Interviewer: The target is a bacterial HD/PDEase domain-containing protein, with this sequence: MIPTEEEIKKLWDTYQLPDTKRVHVRLVARVAKFFAEKIPVHTNLLVAAALLHDIDKAAEKLPGERHPDGAVRILREEGMGEVADIVATHPLHAILDPTICPKTIEQKILYLADKMVKYDIVGVDQRFALWRAEQLPQEAREILDASYPKVKALEKEVFNIAGITHADIARLA

The starting design is a 65-residue minibinder: MIDLRDLSEEERDRLAAQDWPGLFEFIRAQGDRVSPEEYKQFIIDMFDFDSPKEFVDYVVRYLRQ

Folding the sequences together gives this model.
């Protein structure tokens, strides 16, 4: 099942998604929809996944459950298994693990769109610069160093398929 | 063995006020109470949160409730 925006808003209320996260996921959905206008994809499915990818951030979770596994569980319980499959692969570290990395075009677009957004649409390089500015522990810096070239390769792949440039992203912000 | 989910309100407030280096210094100081795999999981988890406060609130809420 693919929810409408009204059904998604009800889900945000049910699972108490904070206002700051609602702003974030709307920006991610805006980027994802921009790609969907250029790439043949299931647009409604992708937009739903973008709007729901953080649904677990304030929800009750099972013991030991970690983001995004709570979001996947909630979405499957709501009958939204196709949405859950796209959400499952969006965390930064997933690109380093071939068993959980984004593989479908919808998974790739959601992953990339999420890595282009923090409080506004900033693009991949600025998003990584914000993480590096946090003076993170060595283990986190290693994850950033390992993931960055793979995220940039994904960016190039999606931009080439879409026929877009970084200037197009700047106008979308 | 310490459980980050079992923090007092004062400990949680103190950690929530830290920057990321300060928060991860506290986690590392738990020694053998936090396995290398658990520490790596906390490092991975931080990328999903905008601030140490959000991270601490999430860890306490999900692992306790």
């Amino acid at each position: 099942m693919i929810p409408t925006e009204e059904e998604i808003k009800k889900l945000w209320d049910t699972y108490q998604l904070p206002d700051t996260k609602r702003v974030h996921v709307r920006l991610v959905a805006r980027v994802a929809k921009f790609f969907a206008e250029k790439i043949p994809v299931h647009t409604n499915l992708l937009v739903a996944a973008a709007l729901l990818h953080d649904i677990d951030k304030a929800a009750e979770k099972l013991p030991g459950e970690r983001h995004p596994d709570g979001a996947v569980r909630i979405l499957r319980e709501e009958g939204m298994g196709e949405v859950a499959d796209i959400v499952a692969t969006h965390p930064l570290h997933a690109i380093l693990d071939p068993t959980i990395c984004p593989k479908t075009i919808e998974q790739k677009i959601l992953y990339l769109a999420d890595k282009m957004v923090k409080y506004d649409i900033v693009g991949v390089d600025q998003r990584f610069a914000l993480w590096r500015a946090e003076q993170l522990p060595q283990e986190a810096r290693e994850i950033l160093d390992a993931s960055y070239p793979k995220v940039k390769a994904l960016e190039k792949e999606v931009f080439n398929i879409a026929g877009i440039t970084h200037a197009d992203i700047a106008r979308l912000a | 063995m310490i459980d980050l989910r079992d923090l007092s309100e004062e400990e949680r407030d103190r950690l929530a006020a830290q920057d990321w280096p300060g928060l991860f210094e506290f986690i590392r100081a738990q020694g053998d109470r936090v396995s290398p795999e658990e520490y790596k999981q906390f490092i991975i988890d931080m990328f999903d949160f905008d601030s140490p406060k959000e991270f601490v609130d999430y860890v306490v809420r999900y692992l306790r409730q």

Where do they meet?

Designer: Binder helix 3 sets Phe47 among target Leu92, Trp131, Leu136, Ala140, Ile143 and Leu144. Helix 2 lies along the target loop from Glu134 to Pro137, while helix 4 and the loop before it face target Lys21, Lys57 and Lys61. Every structure and outcome here is computed, with no measured affinity behind it. Residues I don't label as the target's are the binder's.

Interviewer: How does I44Q with R61E look for binding?

Designer: Promising: predicted binding improves. On helix 3, Gln44 keeps isoleucine's contact with target His93, reaches target Ile143 and hydrogen-bonds to target Arg66. On helix 4, Glu61 gives up arginine's bond to the target Lys57 backbone and lies against target Lys61. An acid plausibly suits these lysines better, though either change could be responsible. This mutant becomes the baseline.

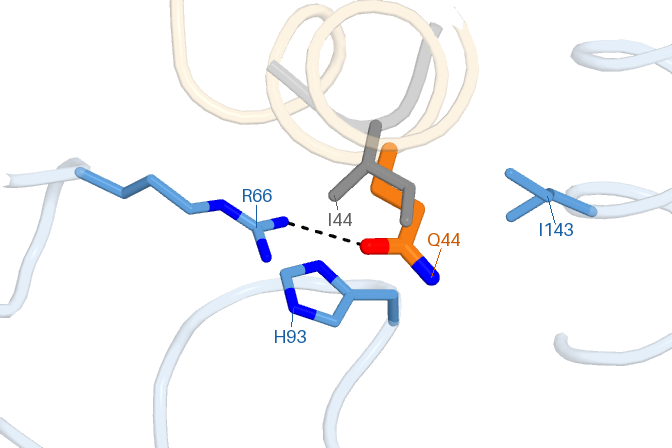
I44Q beside target Arg66, His93 and Ile143, with the old side chain gray, the new one orange and target residues blue. Throughout, dashed lines are the polar contacts of just the one model drawn; the text follows the consensus of the predictions, so the two can differ.

Interviewer: What is the expected affinity change for P21A with Q41L?

Designer: An increase, so both carry forward. Pro21 on helix 2 only rests against target Gln135, whereas Ala21 and neighboring Trp20 both form backbone hydrogen bonds with it. Proline has no amide hydrogen to donate, so removing it may help. Leu41 on helix 3 keeps glutamine's contact with target Arg66, although Gln44 loses its bond there.

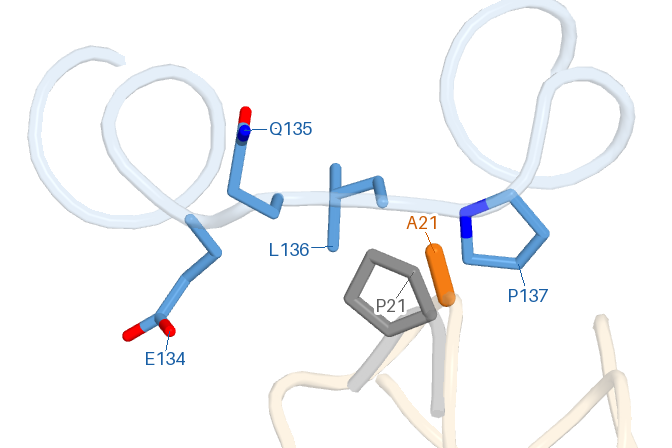
P21A beside target Glu134, Gln135, Leu136 and Pro137.

Interviewer: Rate F47L with F49Y: helps, hurts, or neutral?

Designer: Hurts, the prediction says. Leu47 touches the same hydrophobic pocket as phenylalanine but may fill it less well without a ring. Tyr49, in the following loop, still leans on target Lys57. Trp20 and Asp50 each lose a backbone bond to the target, so the cost may be spread out. The baseline stays.

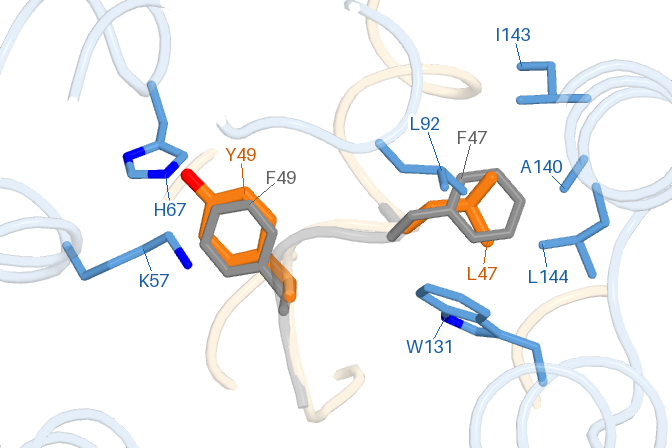
F47L and F49Y with target Lys57, Leu92, Trp131, Ala140 and Ile143.

Interviewer: How does I43L with D50W look?

Designer: Poor; modelled binding deteriorates. Leu43 on helix 3 keeps isoleucine's contacts with target Pro137, Glu139 and Ala140. In the loop, Trp50 spreads across target Thr20, His24, Lys118 and Tyr119, but gives up aspartate's salt bridge to target Lys21 and backbone bond to target Lys118. I suspect bulk is a poor substitute for charge here.

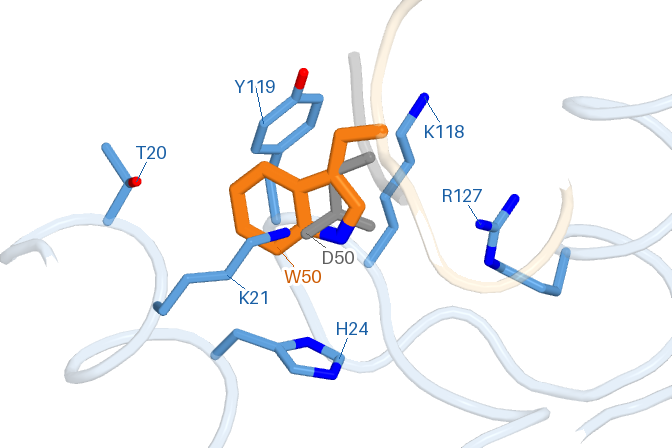
D50W among target Thr20, Lys21, His24, Lys118 and Tyr119.

Interviewer: What do you expect of affinity for W20F with D50N?

Designer: A decrease. Phe20 still touches target Glu134 and Leu136, but lacks Trp20's backbone bond with target Gln135. Asn50 is about the size of aspartate and hydrogen-bonds to target Tyr119 and Arg127, yet being uncharged it cannot keep the salt bridge to target Lys21. Either loss could matter.

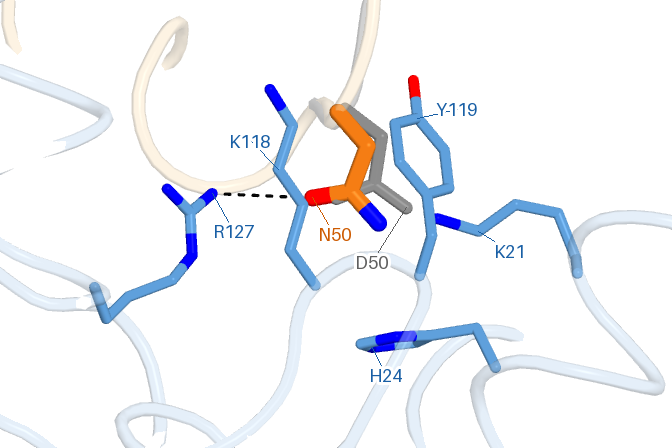
D50N near target Lys21, Lys118, Tyr119 and Arg127.

Interviewer: Rate D50N paired with Y58T.

Designer: It is predicted to hurt. Asn50 again forfeits the salt bridge. On helix 4, Tyr58 lies against target Arg66 and hydrogen-bonds to the target His67 backbone, while the much shorter threonine makes no lasting contact. Tyr62 also leaves target Arg66, so the binder loosens in two places.

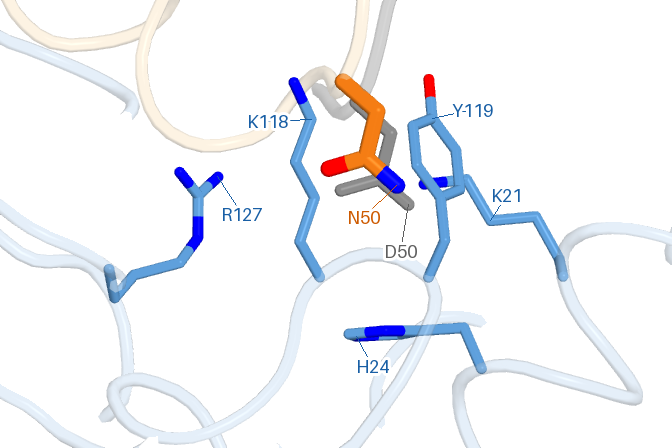
D50N with target Lys21, His24, Lys118 and Tyr119.

Interviewer: How does D45K with E54P look for binding?

Designer: Unremarkable, with predicted binding about unchanged, so the baseline stays. On helix 3, Lys45 trades a salt bridge to target Arg66 for a bond to the target Pro68 backbone. On helix 4, Pro54 loses glutamate's bridges to target Lys21 and Lys57. New contacts, including Asp48's backbone bond to target Lys21, may compensate, but evidently some salt bridges are dispensable.

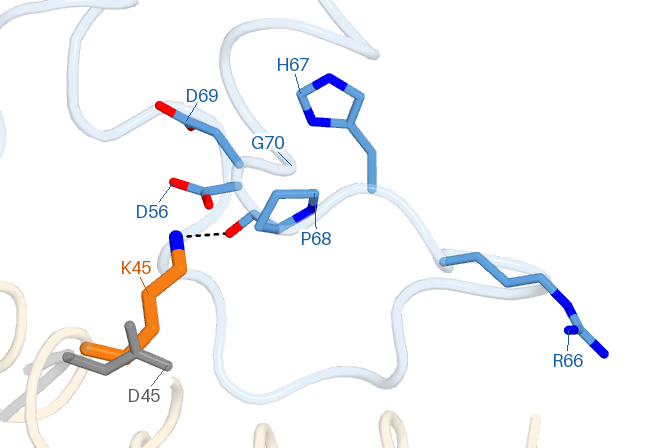
D45K beside target Arg66, His67 and Pro68.

Interviewer: What is the expected affinity change for Y58E with Q65E?

Designer: A decrease. Glu58 loses tyrosine's hold on target Arg66 and His67, and only grazes target Lys57 and Lys61. At the binder's end, Gln65 rests on target Pro63, whereas glutamate merely brushes that loop. Neither acid forms a salt bridge, so adding negative charge near lysines seems insufficient in itself.

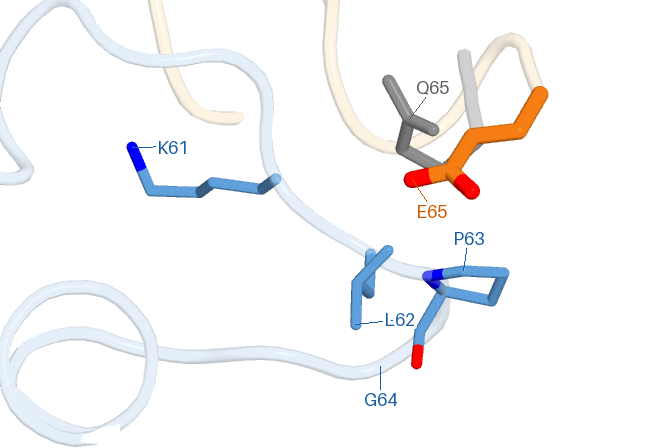
Q65E beside target Lys61, Leu62, Pro63 and Gly64.

Interviewer: Does F26Y with Q44A help, hurt, or neither?

Designer: It is neutral in the prediction, and isn't kept. Position 26 on helix 2 stays clear of the target with either ring. Ala44 still touches target His93, which is glutamine's only steady contact in this baseline. A small side chain appears adequate there.

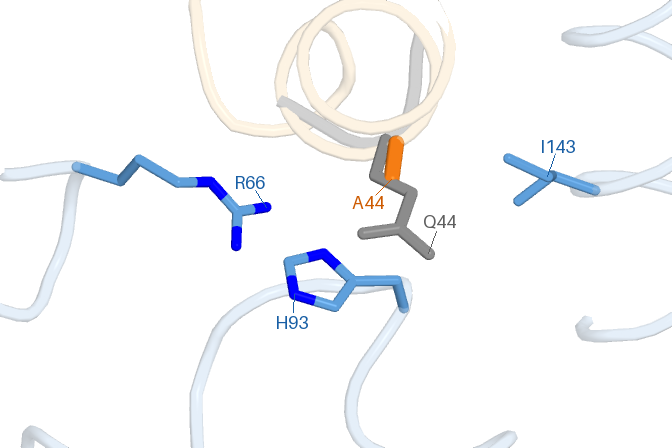
Q44A near target Arg66, His93 and Ile143.

Interviewer: How does A21G with D48E look?

Designer: Unremarkable; computed binding is about the same, and we keep neither. Gly21 retains its backbone bond with target Gln135, but Trp20 loses its own. At the end of helix 3, the longer Glu48 keeps aspartate's contacts, adding a bond to the target Leu92 backbone and a salt bridge to target Lys115. Gain and loss may cancel.

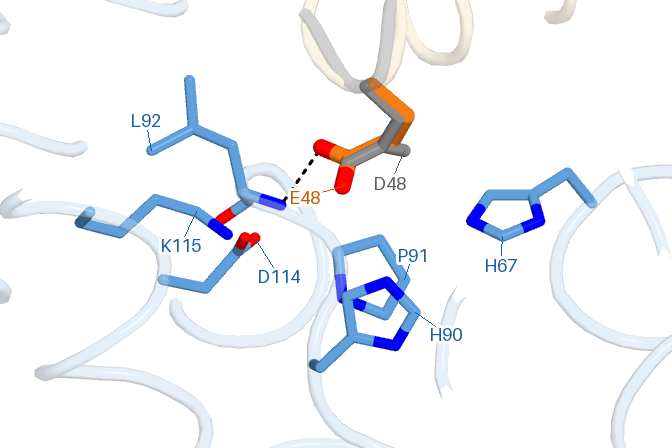
D48E among target His67, Pro91, Leu92, Asp114 and Lys115.

Interviewer: What is the expected effect of R28V with M46Q on affinity?

Designer: A decrease. Arg28 reaches from helix 2 to form a salt bridge with target Glu139, which short, nonpolar valine cannot do. Position 46 on helix 3 only skims target Leu136 and Ala140, whether methionine or glutamine. The missing bridge is a plausible cause, though Trp20 also loses its backbone bond.

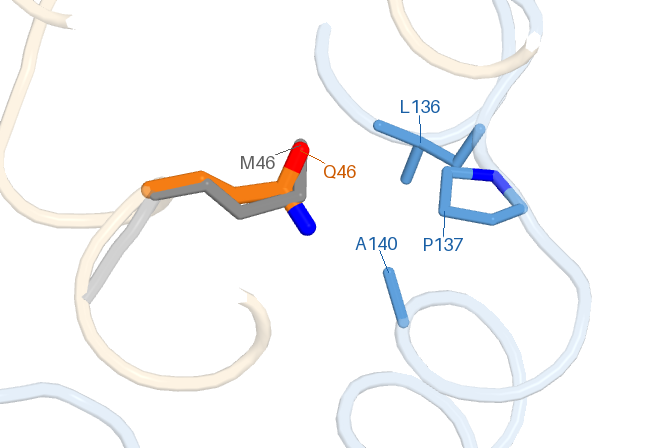
M46Q near target Leu136, Pro137 and Ala140.

Interviewer: Rate L41S with F47H.

Designer: Neutral, by prediction, so the baseline holds. Ser41 stays against target Arg66 and adds a hydrogen bond to it. His47 keeps all of phenylalanine's pocket contacts and gains hydrogen bonds with target Trp131 and Ala140. A flat ring may preserve the fit despite being more polar, although Ser41 could be masking a cost.

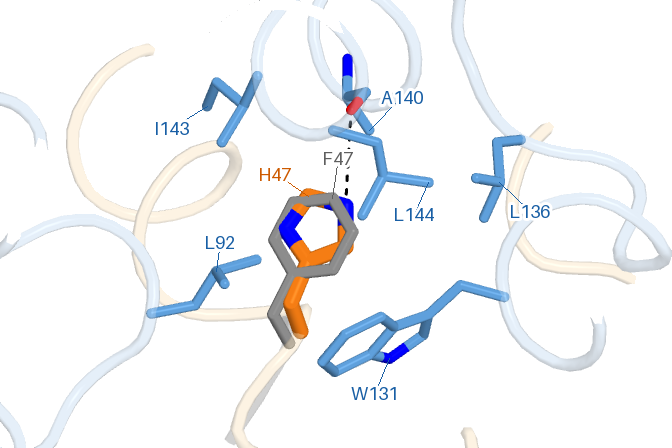
F47H among target Leu92, Trp131, Ala140, Ile143 and Leu144.

Interviewer: How does F24V with D50N look for binding?

Designer: Very poor; predicted binding deteriorates sharply. Asn50 once more lacks the bridge to target Lys21. Val24 on helix 2 still touches target Pro137, but Ile43 loses that proline, and Asp19 and Trp20 lose their contacts with target Gln135. Perhaps the larger Phe24 seats the binder against this loop, and removing it compounds the lost charge.

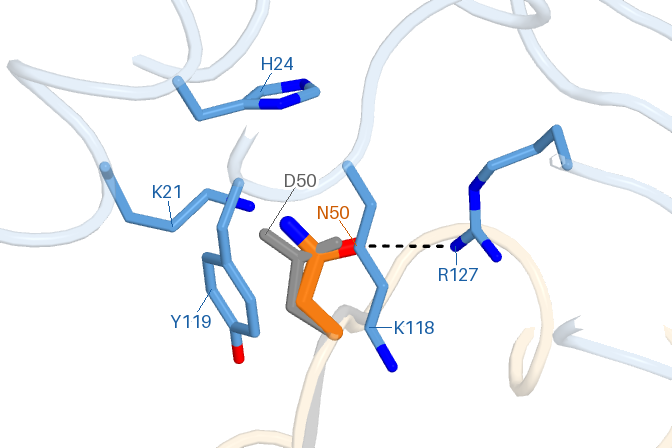
D50N alongside target Lys21, Lys118, Tyr119 and Arg127.

Interviewer: What is the expected affinity change for A21G with Y62E?

Designer: A decrease. Gly21 again keeps its backbone bond while Trp20's disappears. Tyr62 on helix 4 covers target Gly64 and Arg66; glutamate touches target Lys61 and Gly64 instead, and Tyr58 also leaves the arginine. Aromatic rings lie well against arginine, so losing both contacts may be costly, though glycine could contribute.

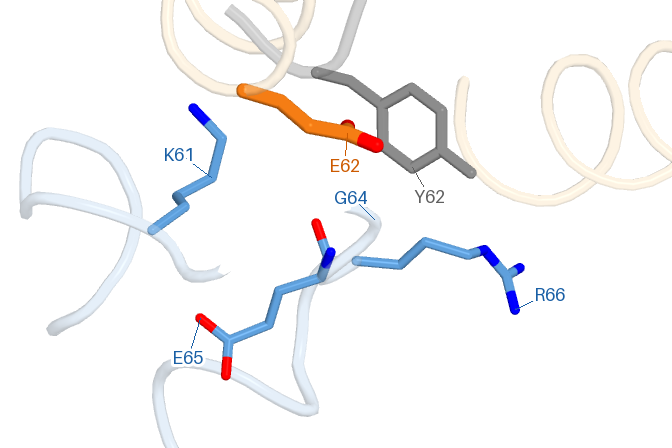
Y62E near target Lys61, Gly64, Glu65 and Arg66.

Interviewer: Rate D19S with D48E: helps, hurts, or neutral?

Designer: Helps, as modelled, and this is the new baseline. Ser19, just before helix 2, touches target Gln135 as aspartate does. Glu48 again reaches the target Leu92 backbone, this time without bridging to target Lys115, and remains near the like-charged target Asp114. Trp20 keeps its backbone bond, and Gln44 regains its bond to target Arg66. Glutamate's reach may help, but its share can't be separated from serine's.

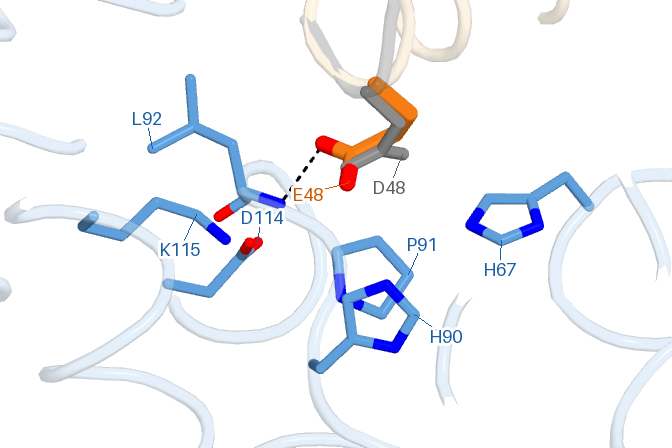
D48E with target His67, Pro91, Leu92, Asp114 and Lys115.

Interviewer: How does Y62F with Q65N look?

Designer: Unremarkable, with predicted binding about level, so neither is adopted. Phe62 keeps tyrosine's contacts with target Gly64 and Arg66 and adds target Glu65, suggesting the hydroxyl is unnecessary. Asn65 stays on target Pro63 and bonds to the target Lys61 backbone, with no evident net benefit.

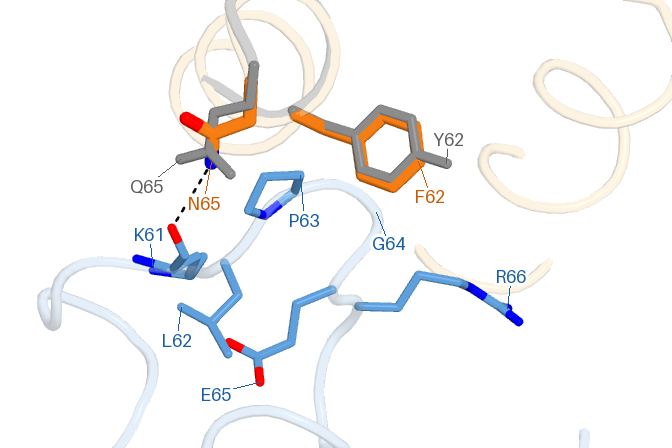
Y62F and Q65N along the target loop from Lys61 to Arg66.

Interviewer: What do you expect of affinity for R28K with F47K?

Designer: A decrease. Lys28 keeps arginine's charge but hardly reaches target Glu139, and the salt bridge goes. Lys47 still touches target Leu92, Trp131 and Leu144 and picks up target Leu136, but loses target Ala140 and Ile143. Putting a charge among hydrophobic side chains is usually expensive, so both changes may cost something.

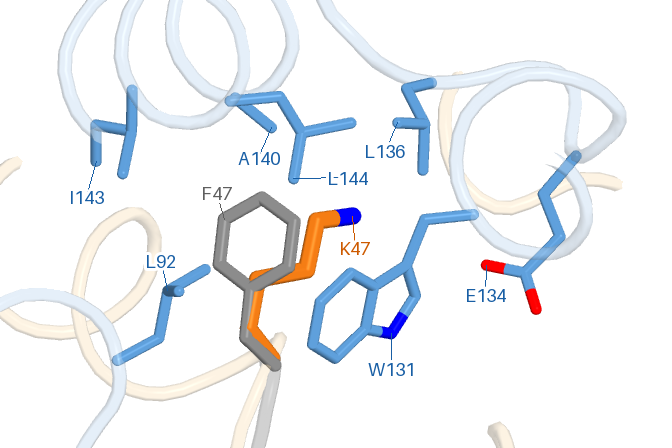
F47K among target Leu92, Trp131, Leu136, Ala140, Ile143 and Leu144.

Interviewer: Rate S19V with E61R.

Designer: It hurts badly in the prediction. Val19 loses serine's contact with target Gln135, and Trp20's backbone bond goes too. In this baseline Glu61 forms a salt bridge with target Lys61; restoring arginine exchanges that for the original bond to the target Lys57 backbone. That fits a preference for an acid here, though valine may share the blame.

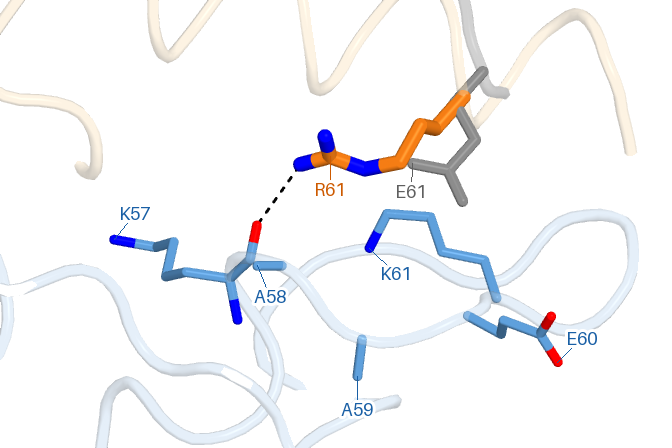
E61R beside the target stretch from Lys57 to Lys61.

Interviewer: How does F49S with E54W look for binding?

Designer: Unremarkable; modelled binding is about unchanged, and the baseline stays. Ser49 gives up phenylalanine's contact with target Lys57. Trp54 drops glutamate's bridge to target Lys21 but lies against target Lys57 and bonds to its backbone. One ring may be standing in for the other.

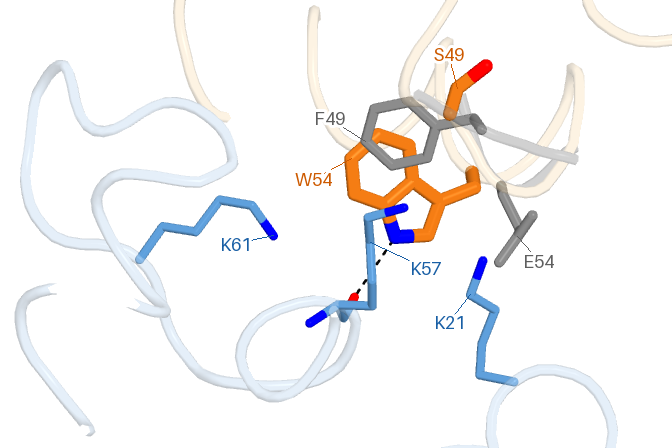
F49S and E54W near target Lys21, Lys57 and Lys61.

Interviewer: Which design comes out best overall?

Designer: The one carrying D19S, P21A, Q41L, I44Q, D48E and R61E. It is predicted to bind far better than the start, with a confidently modelled interface. Its sequence is: MIDLRDLSEEERDRLAAQSWAGLFEFIRAQGDRVSPEEYKLFIQDMFEFDSPKEFVDYVVEYLRQ

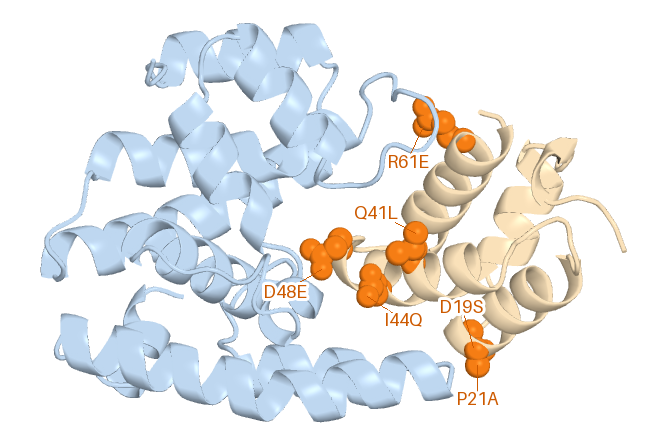
The final complex, with the target pale blue, the binder pale orange and side chains that differ from the start as orange spheres.

Interviewer: So what does this target want from a binder?

Designer: Since the changes come in pairs, each preference is an inference. The predictions favor a ring at binder position 47, phenylalanine or possibly histidine, in the pocket around target Leu92 and Trp131. They favor Trp20 and Ala21 bonding to the target Gln135 backbone, with Ser19 alongside and Phe24 on target Pro137. Near target Arg66, they favor Tyr58 and an aromatic residue at 62.

Charge appears most useful where it has a definite partner: Asp50 with target Lys21, Glu61 with target Lys61 and Arg28 with target Glu139. Glu48 offers extra reach to the target Leu92 backbone. Positions 26, 41, 44, 45, 49 and 54 look more forgiving.

The predictions argue against leucine or lysine at 47, proline at 21, valine at 19 or 24, arginine at 61, and glutamate in place of the helix 4 rings. Most consistently, every mutant that removes the negative charge at 50 is predicted to bind worse.